Shaping a minibinder against UDP-2,3-diacylglucosamine hydrolase

We start with a 64-residue minibinder whose first strand lies alongside a strand of its target, UDP-2,3-diacylglucosamine hydrolase from Salmonella paratyphi B. Every structure and outcome here is computed, and none is measured.

The target: MATLFIADLHLQTEEPAIVAGFLRFLAVEARQADALYILGDLFEAWIGDDDPNPLHREMAVAIKSLVDSGVPCFFIHGNRDFLIGKRFARESGMTLLPQEKVLDLYGRNVLIMHGDTLCTDDAGYQAFRAKVHNPWVQRLFLTLPLFIRRRIAARMRAGSKAANSSKSLDIMDVNAQTVVAEMEKHRVQWLIHGHTHRPAVHELSANDQPAFRVVLGAWHHEGSMVKVTPDNVELIAFPL

The starting binder: MKITVIRVSQRGNRLTITLTIEYDDDDDDDDDDGRRRRKRLTITEERDLRTGEIPVTVTLEDLP

The binder's Thr4, Ile6 and Val8 form backbone hydrogen bonds with the target's Ala237, Leu235 and Val233. Val8 also rests against the target's Trp190 and Phe212, while the binder's Arg7, Arg11 and Arg47 form salt bridges with Glu234, Asp231 and Glu203. Throughout, residues numbered 190 and above belong to the target and the others to the binder. We compare each design with the baseline, the best one so far.

1. Alanine in place of Val8 leaves the predicted stability of the complex about unchanged. The smaller side chain still reaches the target's Trp190 and Phe212, and the backbone bond to Val233 survives, which may explain the tolerance. We keep valine.

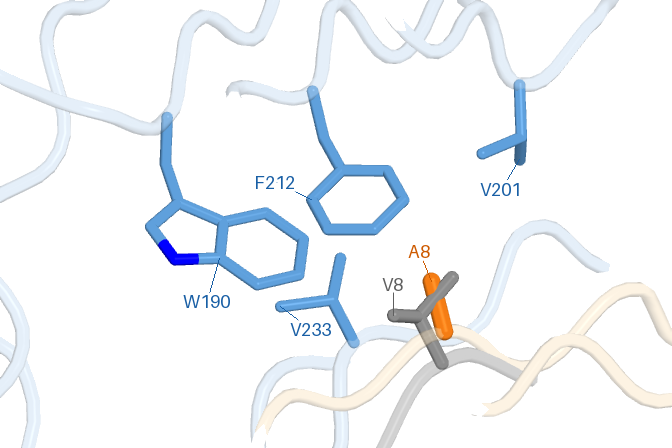
Alanine in place of Val8 near Trp190, Val201, Phe212 and Val233, with the old side chain gray, the new one orange and target residues blue. The close-ups each come from a single predicted structure, whose polar contacts are dashed; a bond that most other predictions lack is treated as absent in the text.

2. According to the model, isoleucine in place of Val8, glutamate in place of Asp28 and aspartate in place of Glu46 together increase binding. Isoleucine keeps valine's contacts and also packs against the target's Val201 and Val233, while the other two positions make no lasting contact. Fuller hydrophobic packing may help, but we cannot credit any one substitution. All three enter the baseline.

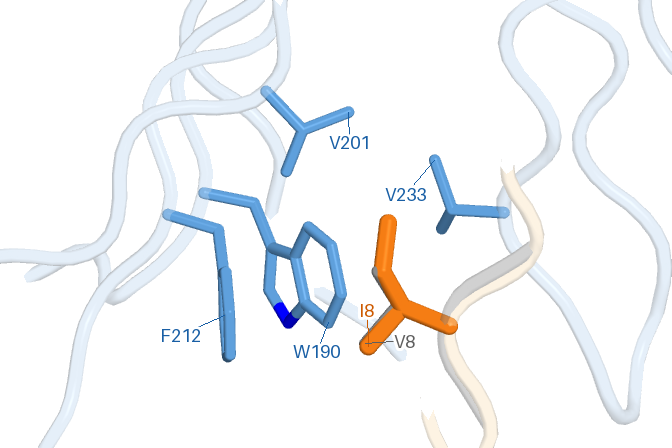
Isoleucine in place of Val8, with the target's Trp190, Val201, Phe212 and Val233.

3. With glutamate in place of Asp32 and arginine in place of Glu45, predicted affinity stands about level with the baseline. Loop position 32 stays off the interface, and Arg45, on the third strand, only grazes the target's Glu203. Ile6 loses its packing against Leu235. We keep neither substitution.

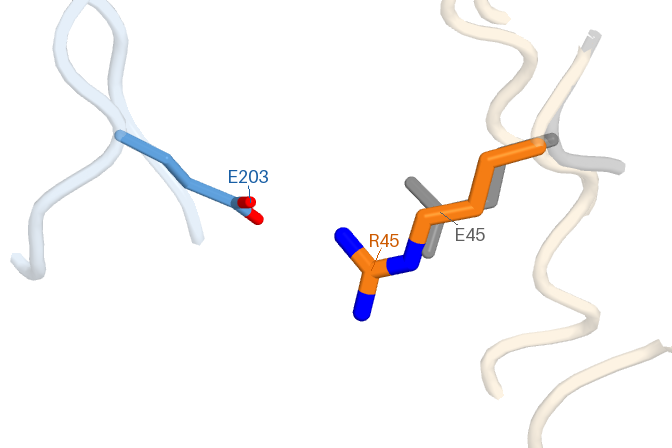
Arginine in place of Glu45, with the target's Glu203.

4. What happens with isoleucine in place of Thr4 and alanine in place of Glu28? Predicted binding roughly stays put, and the baseline stands. Position 4 holds the target's Ala237 through its backbone, which either residue can supply, and position 28 has no steady partner. Ile6 again stops packing against Leu235.

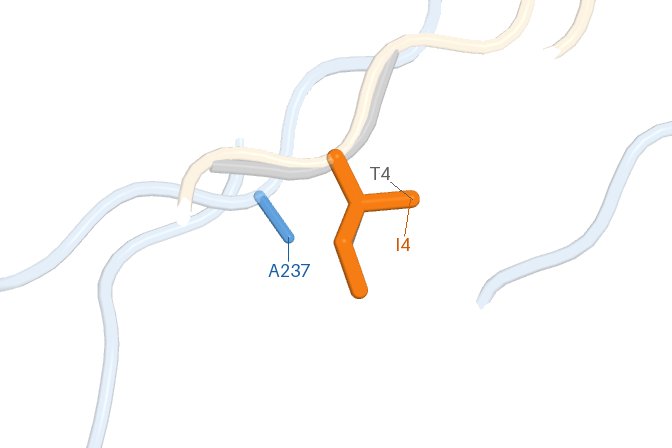
Isoleucine in place of Thr4, with the target's Ala237.

5. With tryptophan in place of Ile8 and isoleucine in place of Leu15, predicted affinity falls sharply. Both original residues lean on the target's Phe212, but the new binder cannot be placed reliably, so we have no contacts to compare. Tryptophan may be too bulky here, though the substitution on the second strand could also be responsible. We discard both.

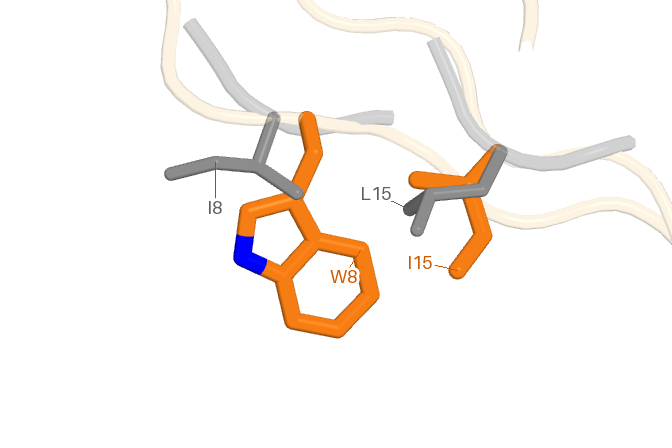
Tryptophan in place of Ile8 and isoleucine in place of Leu15, with the old binder laid onto the new pose.

6. Isoleucine in place of Thr4 with phenylalanine in place of Arg7 is predicted to destabilize the complex greatly. The model finds no trustworthy arrangement, and we drop the pair. Because design 4 tolerates Ile4, suspicion falls on phenylalanine, which cannot replace arginine's salt bridge to the target's Glu234.

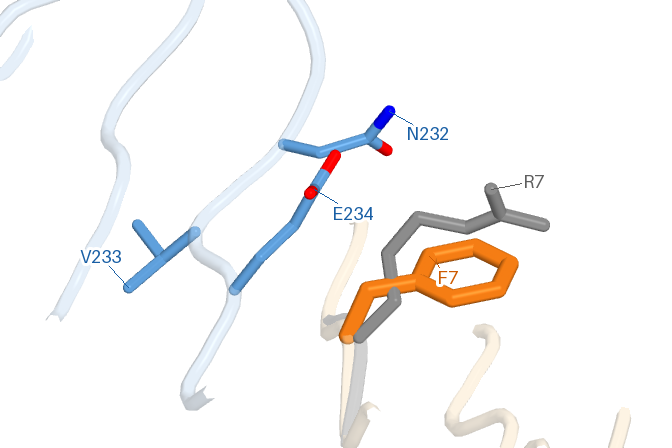
Phenylalanine in place of Arg7, with the target's Asn232, Val233 and Glu234.

7. In the model, tyrosine in place of Pro55 slightly increases binding. Neither residue steadily touches the target, and the binder's Ser9 loses a hydrogen bond to Asn232, so the contacts do not explain the gain. Perhaps the fourth strand benefits from losing proline, which lacks a backbone hydrogen bond donor. Tyr55 joins the baseline.

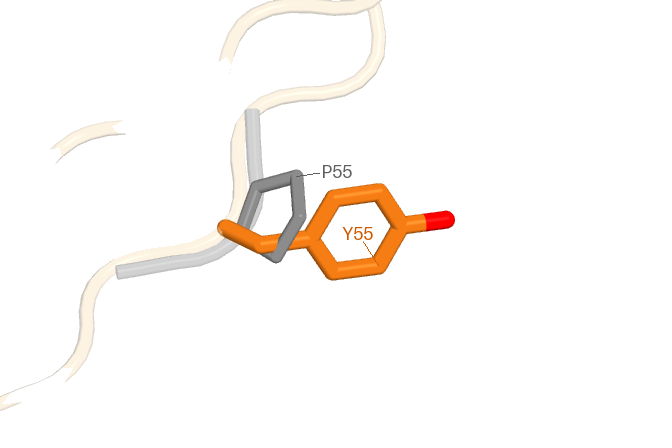
Tyrosine in place of the binder's Pro55.

8. After isoleucine in place of Thr4 and valine in place of Ile8, expected affinity is roughly level with the baseline. Both backbone bonds persist, valine gives up the target's Val201, and Arg11 gains packing against Asp231. This cautions us against attributing design 2's gain to isoleucine alone. The baseline stays.

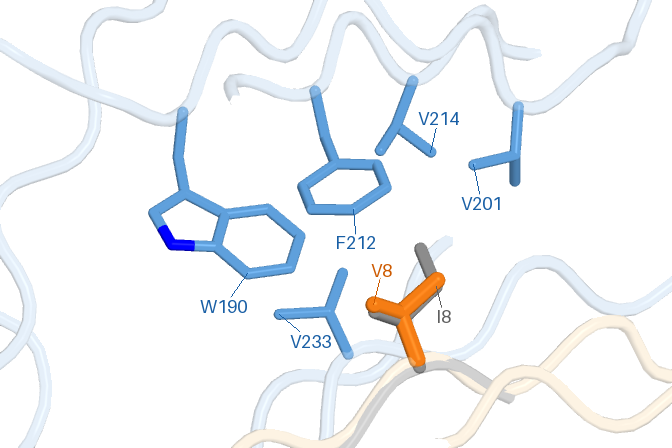
Valine in place of Ile8, with the target's Trp190, Val201, Phe212, Val214 and Val233.

9. What does binding do with tryptophan in place of Tyr23, proline in place of Asp29 and asparagine in place of Asp33? In the prediction, it hardly moves. Position 23, on the second strand, and the two loop positions have no regular target contact before or after. None is carried forward.

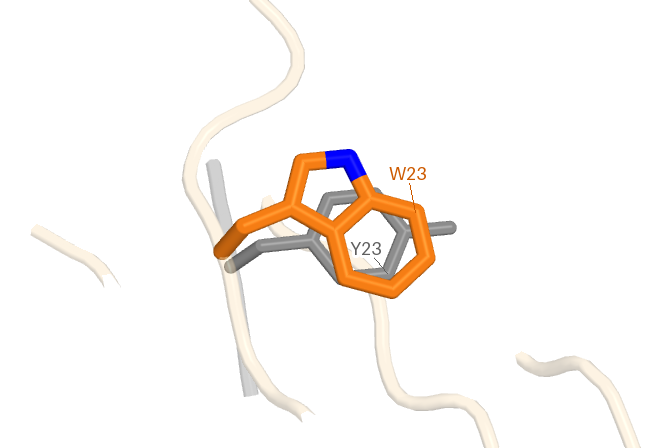
Tryptophan in place of the binder's Tyr23.

10. With arginine in place of Ile6, computed affinity holds about steady. Arginine keeps the backbone bond and still packs against the target's Val201 and Leu235, presumably through the hydrocarbon part of its side chain. Elsewhere, Ser9 gains hydrogen bonds to Asp231 and Asn232, Ile8 gains packing against Val233, and Met1 leaves Pro239. We retain isoleucine.

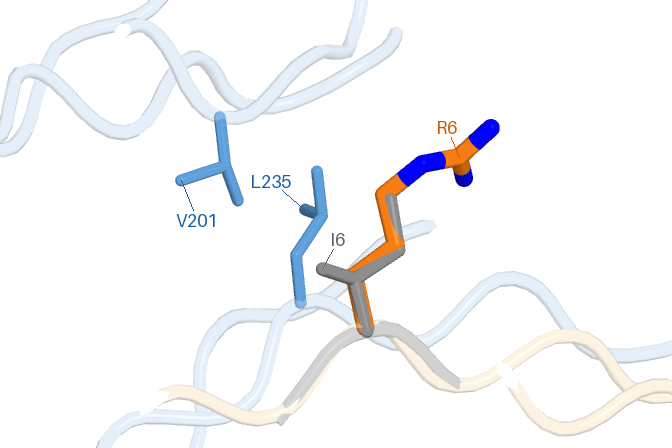
Arginine in place of Ile6, with the target's Val201 and Leu235.

11. Glutamine in place of Arg7 with histidine in place of Arg47 destabilizes the modelled complex. Glutamine keeps the packing but offers the target's Glu234 a hydrogen bond instead of a salt bridge. Histidine loses Glu203 altogether, and Met1 slips off Pro239. The missing charge pairs are the likely cause, though we cannot separate them. Both arginines stay.

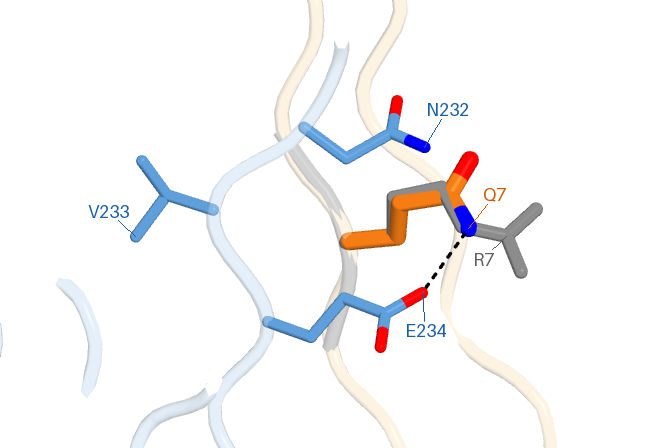
Glutamine in place of Arg7, with the target's Asn232, Val233 and Glu234.

12. According to the model, aspartate in place of Asn13, alanine in place of Thr59 and glutamate in place of Asp62 leave binding essentially unaffected. The first sits in a loop and the others on the fourth strand, all without a steady target partner in either form. We keep the baseline.

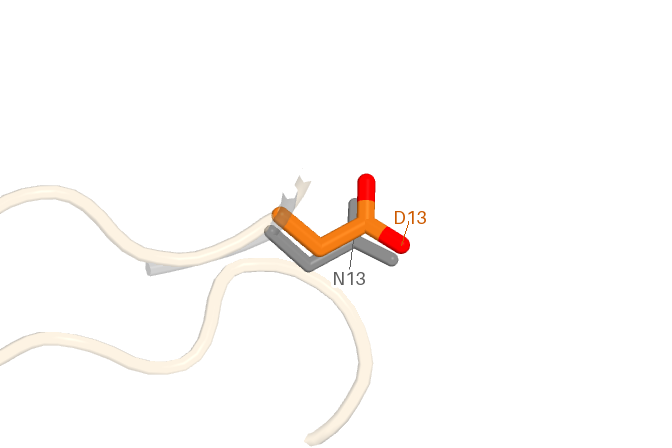
Aspartate in place of the binder's Asn13.

13. With tyrosine in place of Met1, histidine in place of Arg11 and tyrosine in place of Leu15, predicted affinity stands below the baseline. Tyr1 still meets the target's Pro239, His11 loses an already faint contact with Asp231, and Tyr15 reaches Pro210 as well as Phe212. Ser9 and Leu49 also gain contacts, so the interface offers no clear culprit. We reject all three.

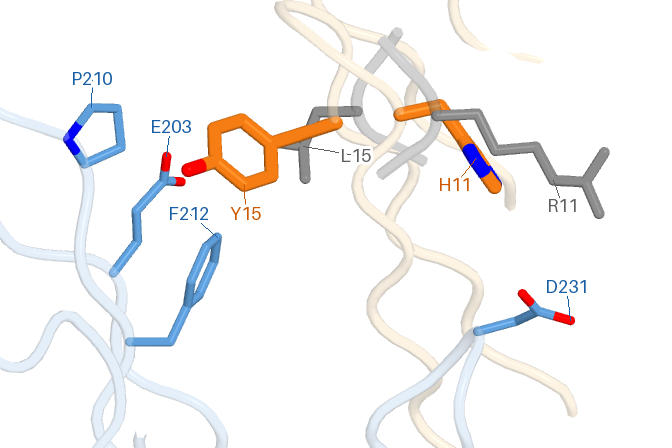
Tyrosine in place of Leu15 and histidine in place of Arg11, with the target's Glu203, Pro210, Phe212 and Asp231.

14. What happens with tryptophan in place of Thr4? Predicted binding goes down. The backbone bond remains, tryptophan adds packing against the target's Pro199, Leu235 and Ala237, and Ile3 reaches Pro239, yet these additions bring no net benefit. One inference is that this strand position prefers smaller, beta-branched residues such as threonine and isoleucine. Threonine stays.

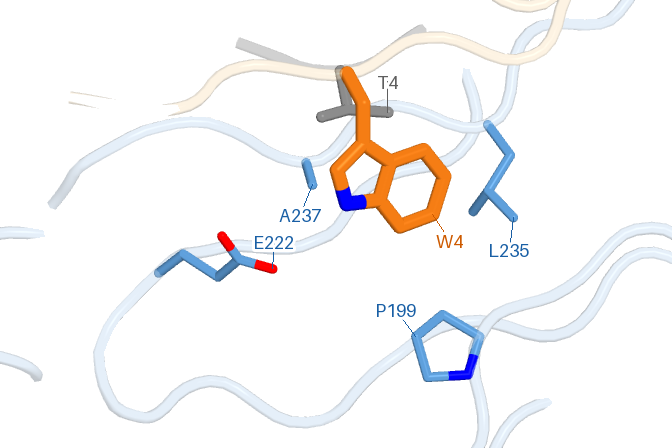
Tryptophan in place of Thr4, with the target's Pro199, Glu222, Leu235 and Ala237.

15. With threonine in place of Arg7 and tyrosine in place of Arg47, modelled affinity falls steeply. Threonine still touches the target's Asn232 and Glu234, but both salt bridges disappear, and new packing by Ile8 and Leu49 does not compensate. As in design 11, neutral side chains seem poor partners for these glutamates. We discard the pair.

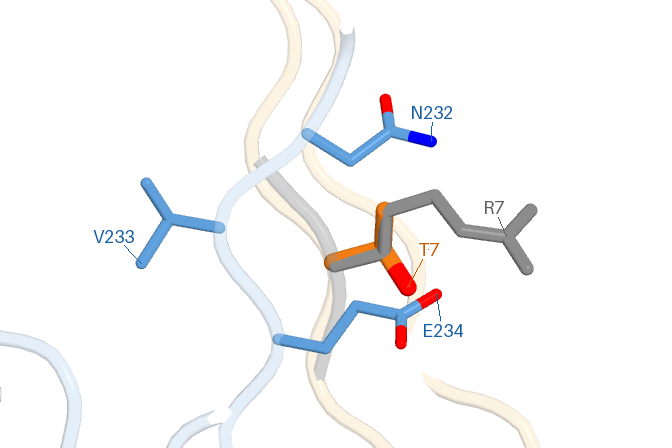
Threonine in place of Arg7, with the target's Asn232, Val233 and Glu234.

16. Isoleucine in place of Thr4, serine in place of Arg35 and glutamate in place of Asp46 leave the predicted complex about as stable as before. The backbone bond to the target's Ala237 holds, positions 35 and 46 remain off the interface, and Arg11 settles against Asp231. None is adopted.

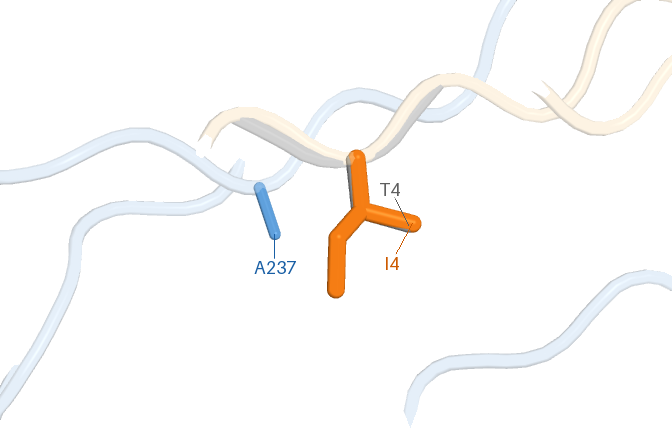
Isoleucine in place of Thr4, beside the target's Ala237.

17. In the model, tryptophan in place of Tyr23 with arginine in place of Glu45 slightly increases binding. Trp23 makes no lasting target contact, but Arg45 forms a salt bridge to Glu203, where glutamate had no partner. That bridge plausibly helps, since in design 3 the same arginine only brushes Glu203 and there is no gain. Neither substitution is tested alone, and both enter the baseline.

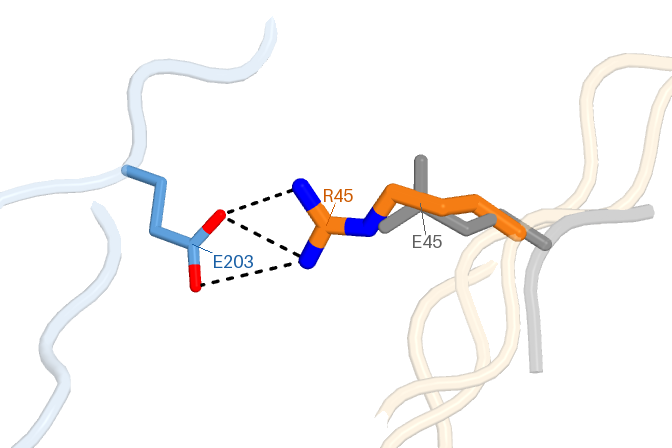
Arginine in place of Glu45, beside the target's Glu203.

This last design is the best overall, with a confidently modelled interface and predicted binding far better than at the start. It carries Ile8, Trp23, Glu28, Arg45, Asp46 and Tyr55.

Its sequence: MKITVIRISQRGNRLTITLTIEWDDDDEDDDDDGRRRRKRLTITRDRDLRTGEIYVTVTLEDLP

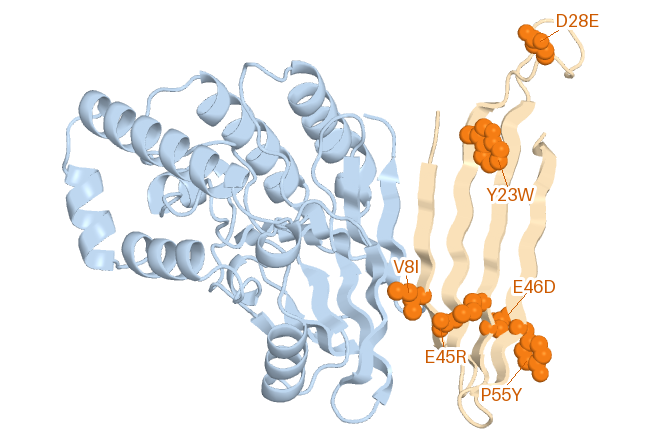
The final complex, with the target pale blue, the binder pale orange and side chains that differ from the start as orange spheres.

So what does this target want? The predictions favor a strand paired to it through the backbones of binder positions 4, 6 and 8. Threonine or isoleucine suits position 4, and either isoleucine or arginine supplies the packing at 6. Position 8 takes a small or medium aliphatic side chain against the target's Trp190 and Phe212, with Leu15 and Ile17 also covering Phe212. Around that core, the predictions favor arginine at 7 for Glu234, and at 47 and probably 45 for Glu203.

They disfavor neutralizing positions 7 and 47 together, tryptophan at 4, and probably phenylalanine at 7. Aromatic residues at 8 and 15 also deserve caution, although each appears only alongside other substitutions. Extra contact alone does not ensure better predicted binding.